# Mutating a nanobody against a helix-turn-helix domain protein

The target was a helix-turn-helix conjugative transposon-like domain-containing protein from Eubacteriales.

Target sequence: MVPEIYQGIVAYQSGDSTAAWTLVQKFTPLLKHYAFILHREDGFEDLQCYFLSLLKTLSLERLSSTSDGAIIKYIAISMHIFVFSLQTSFFRLWLDIIEGGFRL

Starting nanobody, numbered sequentially along the chain: QVQLQESGGGLVQPGGSLRLSCAASGSISSLINVGWYRQAPGKQRELVAAIIVADRKVYADSVKGRFTISRDNAKNTVYLQMNSLKPEDTAVYYCTALIEEDLEWYWGQGTQVTVSS

This is the structural model for those sequences.
């Protein structure tokens, strides 16, 4: 039986470092999706770091449901917001470089 | 196209050491995440050791302090140094890696490690 996502997060938060590996493997399709959208060098690595930080700090007692579906949805929404925030920052930085390059 | 090939397995006495290697070939690729699994007869495959992003190394409790994972990025090769081997370490050892070019996981064919007198 594949471990439940909730139980995997509990293990990870409790110091089982191998849980981090298992969770990354399980969520590789989601991470790959956003790495493609970010389209930058080290994009997957950055998303993986964020993902593990998200799961380490997630307040499991505040979830309305501990079903795998509910947790997956929460993670996907969090990843979407993170990626959108990065793209906005990178787009703004890119525009600043283009405009700043003409001014600098 | 990408192939992972393990080597270094064999028969060793308890207390002995082996060093496994896993070489990636078939493309100009970087390895993002790398890991070693093992499977003993009649048991489920289990993670032994892995390197995740930022050189974070993780180990199963049963091998902590005895096994060391490492990698040589120039050679796209992953190693598992196995010291103080015990009969319960007997298994087929598999390497796996996430490849940067396609963000897909690849698996090797496995190498047998047998620890017995």
């Amino acid at each position: 039986m594949v471990p439940e996502i909730y139980q995997g997060i509990v293990a990870y938060q409790s110091g089982d470092s191998t849980a981090a590996w298992t969770l990354v493997q399980k969520f590789t399709p989601l991470l790959k999706h956003y790495a493609f959208i970010l389209h930058r060098e080290d994009g997957f690595e950055d998303l993986q770091c964020y993902f593990l930080s998200l799961l380490k700090t997630l307040s499991l007692e505040r979830l309305s449901s501990t079903s795998d579906g509910a947790i997956i949805k929460y993670i996907a929404i969090s990843m979407h917001i993170f990626v959108f925030s990065l793209q906005t920052s990178f787009f703004r930085l890119w525009l600043d470089i283009i405009e700043g390059g003409f001014r600098l | 196209q990408v192939q992972l090939q393990e080597s270094g397995g064999g028969l060793v006495q308890p207390g002995g050491s082996l060093r496994l290697s896993c070489a990636a070939s078939g493309s100009i690729s970087s390895l993002i995440n790398v890991g070693w699994y093992r499977q003993a007869p009649g048991k489920q495959r289990e993670l032994v050791a892995a390197i995740i992003v930022a050189d974070r190394k993780v180990y199963a409790d049963s091998v902590k302090g005895r096994f060391t994972i490492s990698r040589d990025n120039a050679k796209n090769t992953v190693y598992l140094q196995m010291n103080s081997l015990k009969p319960e370490d007997t298994a087929v050892y598999y390497c796996t890696a996430l490849i940067e070019e396609d963000l897909e996981w690849y698996w090797g064919q496995g190498t047998q490690v047998t620890v017995s007198s």

All structures and effects described here came from computational predictions assessed at the binding interface, not from measurements.

## 1. Isoleucine 52 to proline

The binder's Ile52, in CDR2, packed against the target's Ala20, Trp21 and Gln48. Proline here was predicted to be severely damaging, and the starting sequence remained the parent. The variant could not be placed on the target with confidence. Proline restricts the backbone and lacks an amide hydrogen, so it may have distorted the loop while also removing hydrophobic packing.

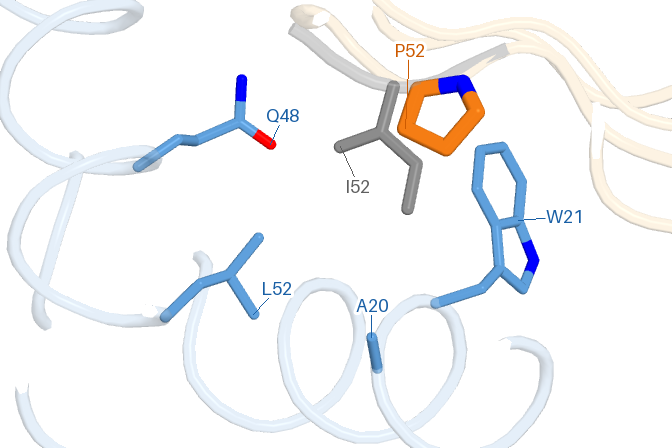
Isoleucine 52 to proline near target Ala20, Trp21, Gln48 and Leu52, with the old side chain gray, the new one orange and target residues blue. Each close-up shows one of several predicted models, with close polar atoms joined by dashes; the discussion ignores those that don't recur across predictions.

## 2. Arginine 56 to isoleucine

Arg56, also in CDR2, formed a hydrogen bond with target Tyr12. The mutation was predicted to be tolerated, but was not kept. Isoleucine could not make that bond and only grazed target Leu52, suggesting that the bond contributed little.

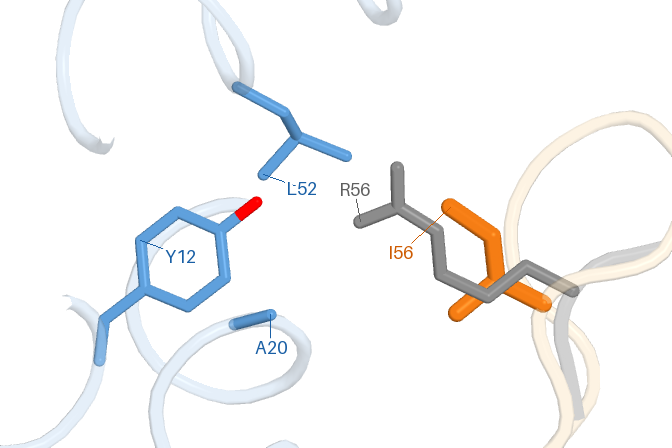
Arginine 56 to isoleucine, with target Tyr12, Ala20 and Leu52.

## 3. Alanine 54 to arginine

Ala54 in CDR2 had no consistent contact with the target. With arginine the predicted effect was positive, and this variant became the parent sequence. Arg54 formed a salt bridge with target Asp46 and packed against Cys49. Its long, positively charged side chain probably helped by reaching an acidic patch that alanine could not.

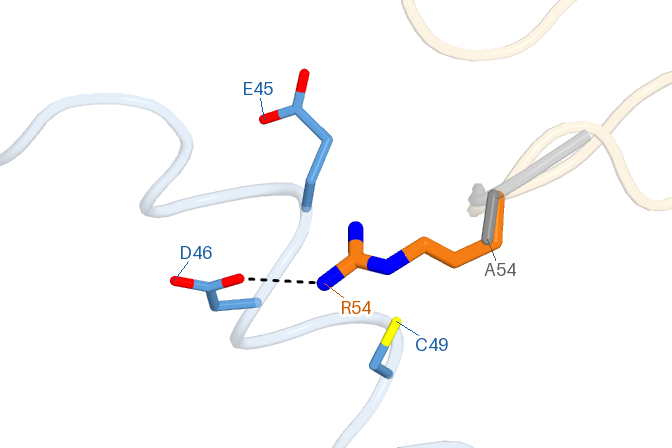
Alanine 54 to arginine, with target Glu45, Asp46 and Cys49.

## 4. Leucine 103 to aspartate

In CDR3, Leu103 lay against the target's Lys32 and Phe44. The aspartate variant ranked lower and was dropped. Asp103 still touched Lys32 but lost Phe44. Other contacts shifted too: binder Leu98 gained target Thr28 and Lys32, while binder Ile32 lost target Glu45. A short, charged side chain was probably a poor replacement for leucine beside an aromatic ring.

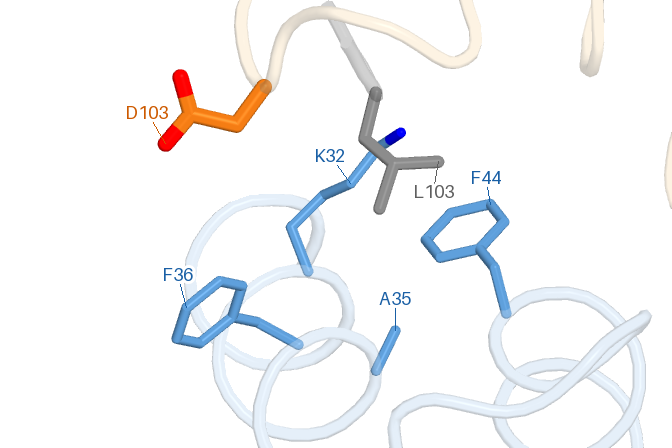
Leucine 103 to aspartate, with target Lys32, Ala35, Phe36 and Phe44.

## 5. Tyrosine 59 to arginine

Tyr59 in CDR2 made a backbone hydrogen bond to target Ser17. Arginine had a neutral predicted effect, so the parent sequence stood. Arg59 only brushed target Ser17 and Thr18, while binder Arg56 regained its bond to target Tyr12. The tyrosine ring seemed to matter little, as fits a contact made through the backbone.

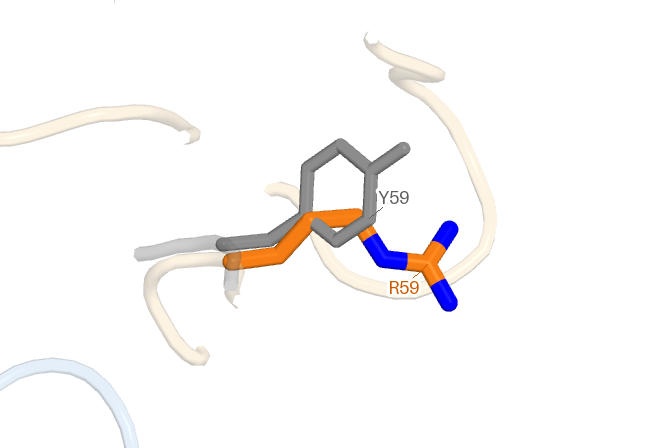
Tyrosine 59 to arginine, with no target residue near enough to be drawn.

## 6. Leucine 103 to asparagine

Here the binder's Leu103, which packed on target Lys32 and Phe44, became a neutral polar residue. The predicted effect was strongly negative, and leucine stayed. No reliable binding pose emerged. Since asparagine and aspartate both fell short, the likely problem was the loss of hydrophobic surface rather than charge alone.

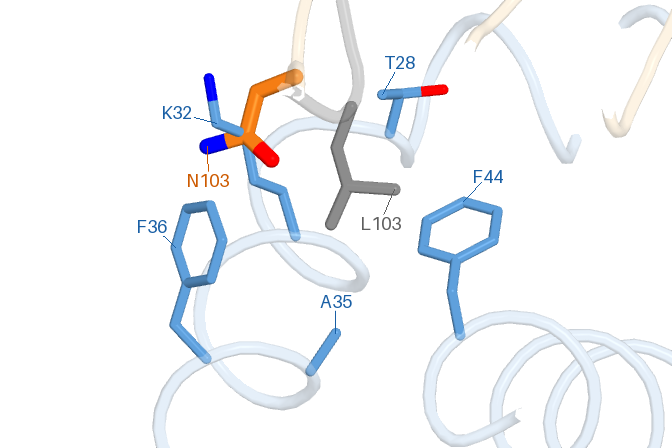
Leucine 103 to asparagine, laid onto the parent's pose, with target Thr28, Lys32, Ala35, Phe36 and Phe44.

## 7. Glutamate 104 to aspartate

Glu104 in CDR3 formed a salt bridge with target Lys32. The variant ranked about level with the parent sequence and was not adopted. Asp104 preserved the bridge, so negative charge apparently mattered more than length. Binder Glu100 was also no longer close to the like-charged target Asp42, without evident benefit.

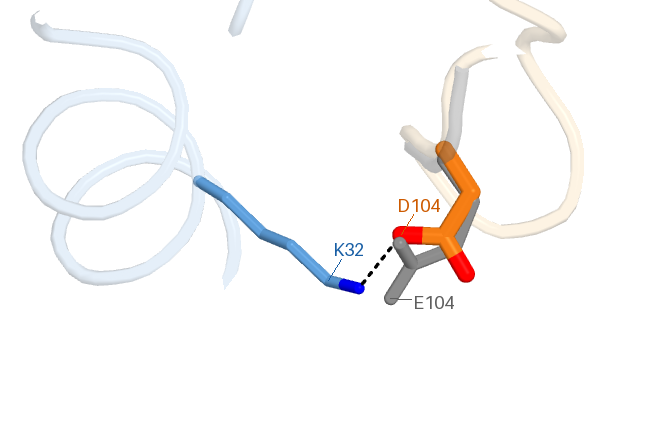
Glutamate 104 to aspartate, with target Lys32.

## 8. Valine 53 to tryptophan

Val53 in CDR2 rested against target Glu45, Gln48 and Cys49. Tryptophan ranked far lower and was discarded. Despite its size, Trp53 packed only on Cys49, and the neighboring binder Arg54 lost its own contact with that residue. The large ring probably did not fit, pushing the loop away from the target helix.

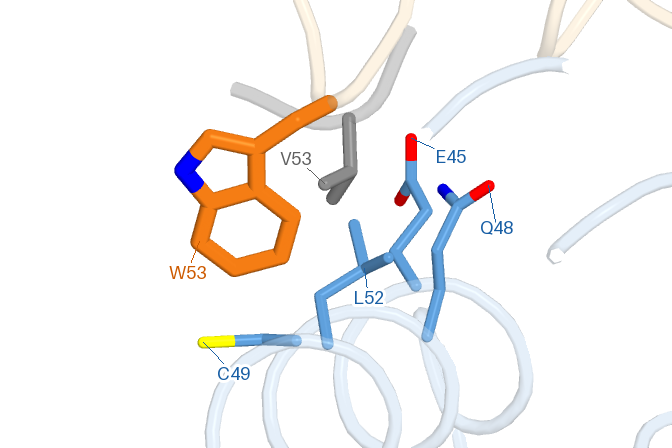
Valine 53 to tryptophan, with target Glu45, Gln48, Cys49 and Leu52.

## 9. Alanine 50 to glycine

Ala50, at the start of CDR2, packed against target Trp21. Removing its methyl group was predicted to be advantageous, and Gly50 joined Arg54 in the parent sequence. Glycine made only slight contact with Trp21, so the contacts did not explain the gain. The extra room may have let the target's ring settle better among the surrounding binder residues.

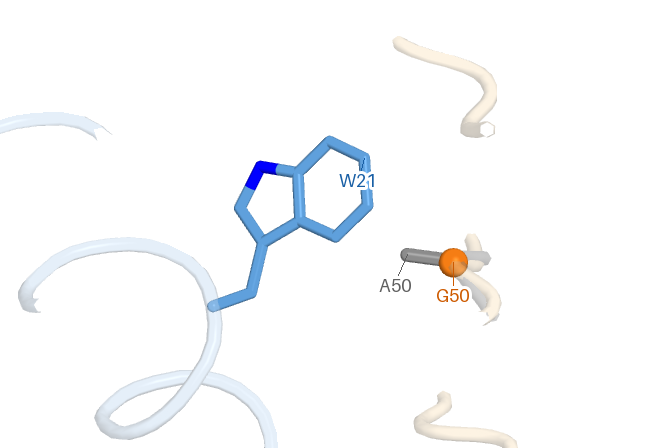
Alanine 50 to glycine, with target Trp21.

## 10. Valine 34 to methionine

Val34 in CDR1 had only marginal contact with target Trp21. Methionine left the ranking essentially unchanged and was not carried forward. The longer side chain came no further into contact, suggesting that this position had little direct role in the interface.

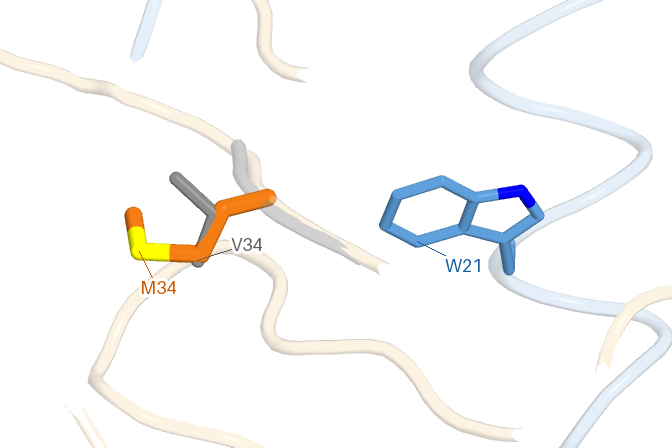
Valine 34 to methionine, with target Trp21.

## 11. Valine 53 to glycine

This mutation removed the binder side chain that packed on target Glu45, Gln48 and Cys49. The variant ranked higher and became the parent sequence, now carrying Gly50, Gly53 and Arg54. Gly53 merely skimmed Gln48, but binder Arg56 gained packing against target Leu52. Taken with the tryptophan result, this suggested a tight spot where removing hydrophobic bulk let CDR2 sit more comfortably.

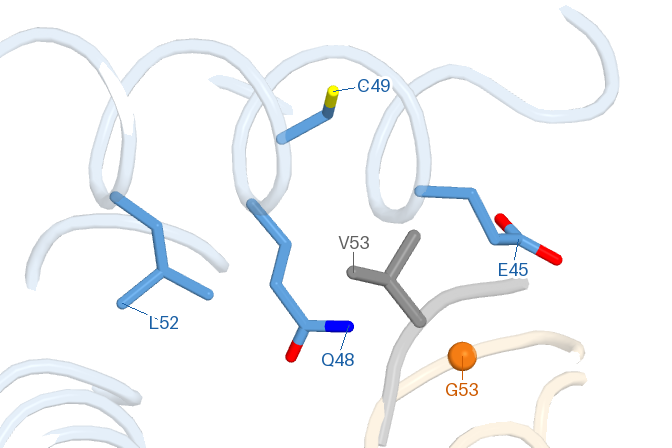
Valine 53 to glycine, with target Glu45, Gln48, Cys49 and Leu52.

## 12. Leucine 98 to serine

Leu98 in CDR3 packed against target Phe44. Serine was predicted to be damaging, so leucine was retained. Ser98 made no lasting contact with the target, and although binder Glu100 was no longer near the like-charged target Glu45, this did not compensate. As at position 103, Phe44 appeared to need a hydrophobic partner.

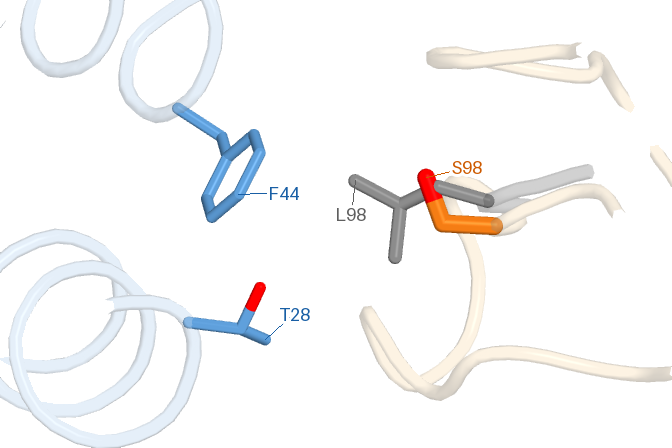
Leucine 98 to serine, with target Thr28 and Phe44.

## 13. Tyrosine 59 to histidine

Binder Tyr59, bonded through its backbone to target Ser17, was replaced with a smaller ring. Histidine was predicted to be tolerated, and the parent sequence was unchanged. Like arginine, it only lightly touched target Ser17 and Thr18, reinforcing the view that this side chain was peripheral.

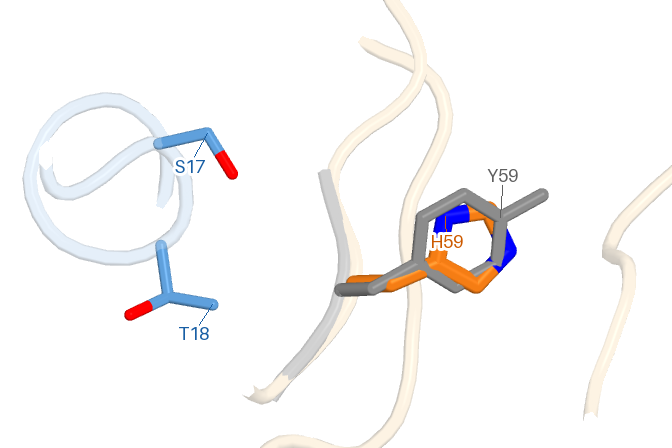
Tyrosine 59 to histidine, with target Ser17 and Thr18.

## 14. Isoleucine 52 to leucine

The binder's Ile52 contacted target Ala20, Trp21 and Gln48. Its isomer ranked about the same and was not kept. Leucine held on to Ala20 and Trp21 and exchanged Gln48 for Val24. Elsewhere, binder Val58 gained contact with target Trp21, and binder Arg56 lost its bond to target Tyr12. Unlike proline, leucine probably preserved both the loop's shape and its hydrophobic cover.

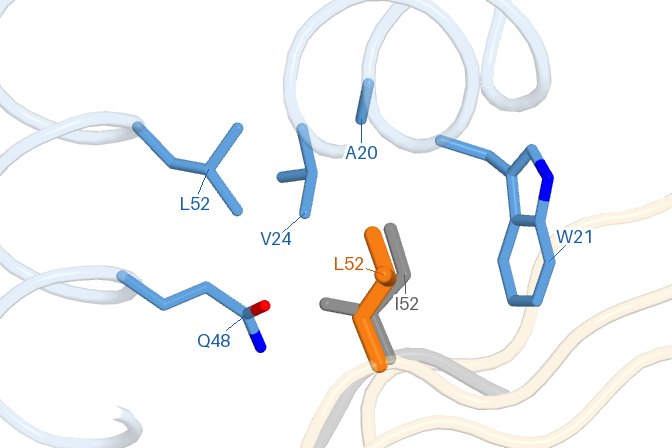
Isoleucine 52 to leucine, with target Ala20, Trp21, Val24, Gln48 and Leu52.

## 15. Tryptophan 105 to tyrosine

Trp105 in CDR3 packed on target Trp21, Gln25 and Thr28, and hydrogen-bonded to Thr28. The predicted effect of tyrosine was neutral, and tryptophan stayed. Tyr105 retained only the Gln25 contact. Binder Val58 picked up target Trp21, and binder Glu100 no longer sat near target Glu45, changes that may have offset the loss.

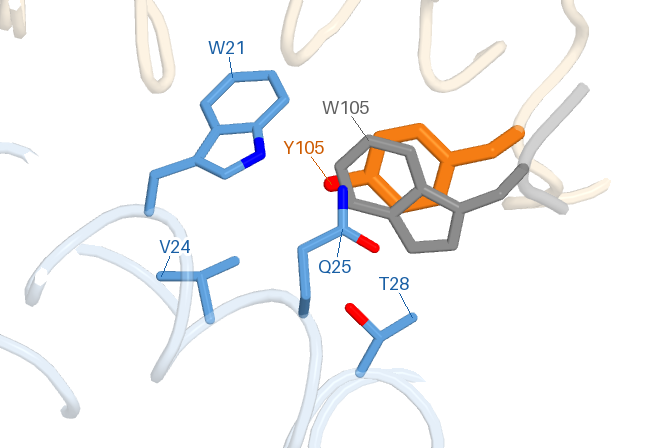
Tryptophan 105 to tyrosine, with target Trp21, Val24, Gln25 and Thr28.

## 16. Glycine 53 to asparagine

The binder's Gly53 scarcely touched target Gln48. Asparagine ranked on a par with it, and glycine was kept. Asn53 packed on target Glu45 and hydrogen-bonded to both its backbone and Gln48. These bonds may only have repaid the cost of fitting a side chain into a tight space.

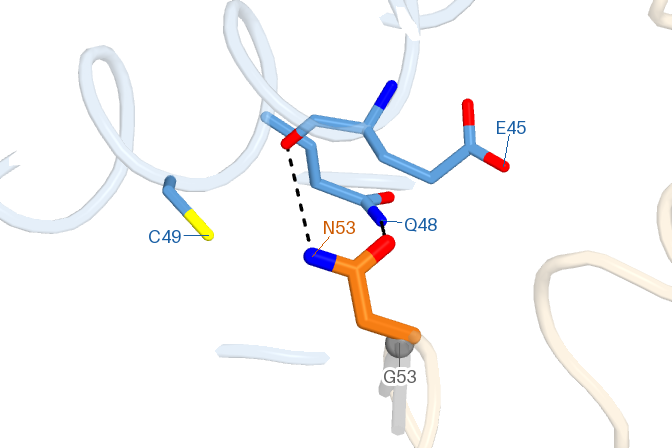
Glycine 53 to asparagine, with target Glu45, Gln48 and Cys49.

## The final design and what the target favored

The best design combined alanine 50 to glycine, valine 53 to glycine and alanine 54 to arginine. It ranked far higher than the starting nanobody, with a confidently predicted interface.

Final sequence: QVQLQESGGGLVQPGGSLRLSCAASGSISSLINVGWYRQAPGKQRELVAGIIGRDRKVYADSVKGRFTISRDNAKNTVYLQMNSLKPEDTAVYYCTALIEEDLEWYWGQGTQVTVSS

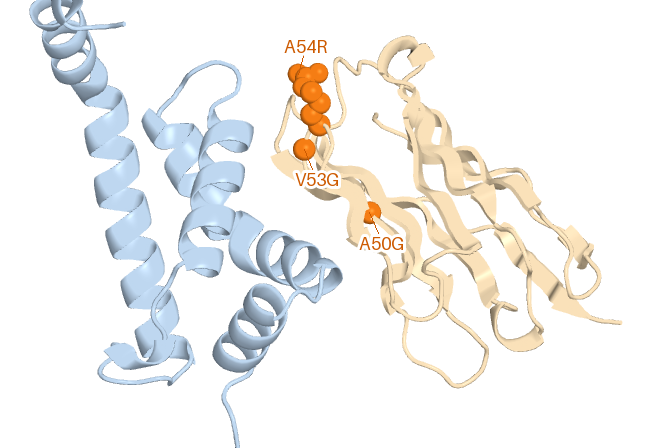
The final complex, with the target pale blue, the binder pale orange and the side chains that differ from the start as orange spheres.

The modelled interface centered on target Trp21, surrounded by binder Asn33, Tyr37, Leu47, Ile52, Thr96 and Trp105. Tyr37 hydrogen-bonded to target Trp21 and Gln25, and Asn33 to target Gln48. Of these binder positions, only 52 and 105 were varied: the former accepted isoleucine or leucine, the latter tryptophan or tyrosine. A second patch, target Phe44, was covered by binder Ile32, Leu98 and Leu103, and the predictions favored keeping leucine at 98 and 103.

In CDR2, the predictions favored glycine at 50, glycine or asparagine at 53, and arginine at 54, although Arg54's salt bridge was not among the final model's steady contacts. Either acidic residue served at 104, opposite target Lys32, while binder positions 34, 56 and 59 tolerated the changes tried. The choices predicted to be worth avoiding were proline at 52, a bulky ring at 53, and small polar residues in place of the leucines facing target Phe44.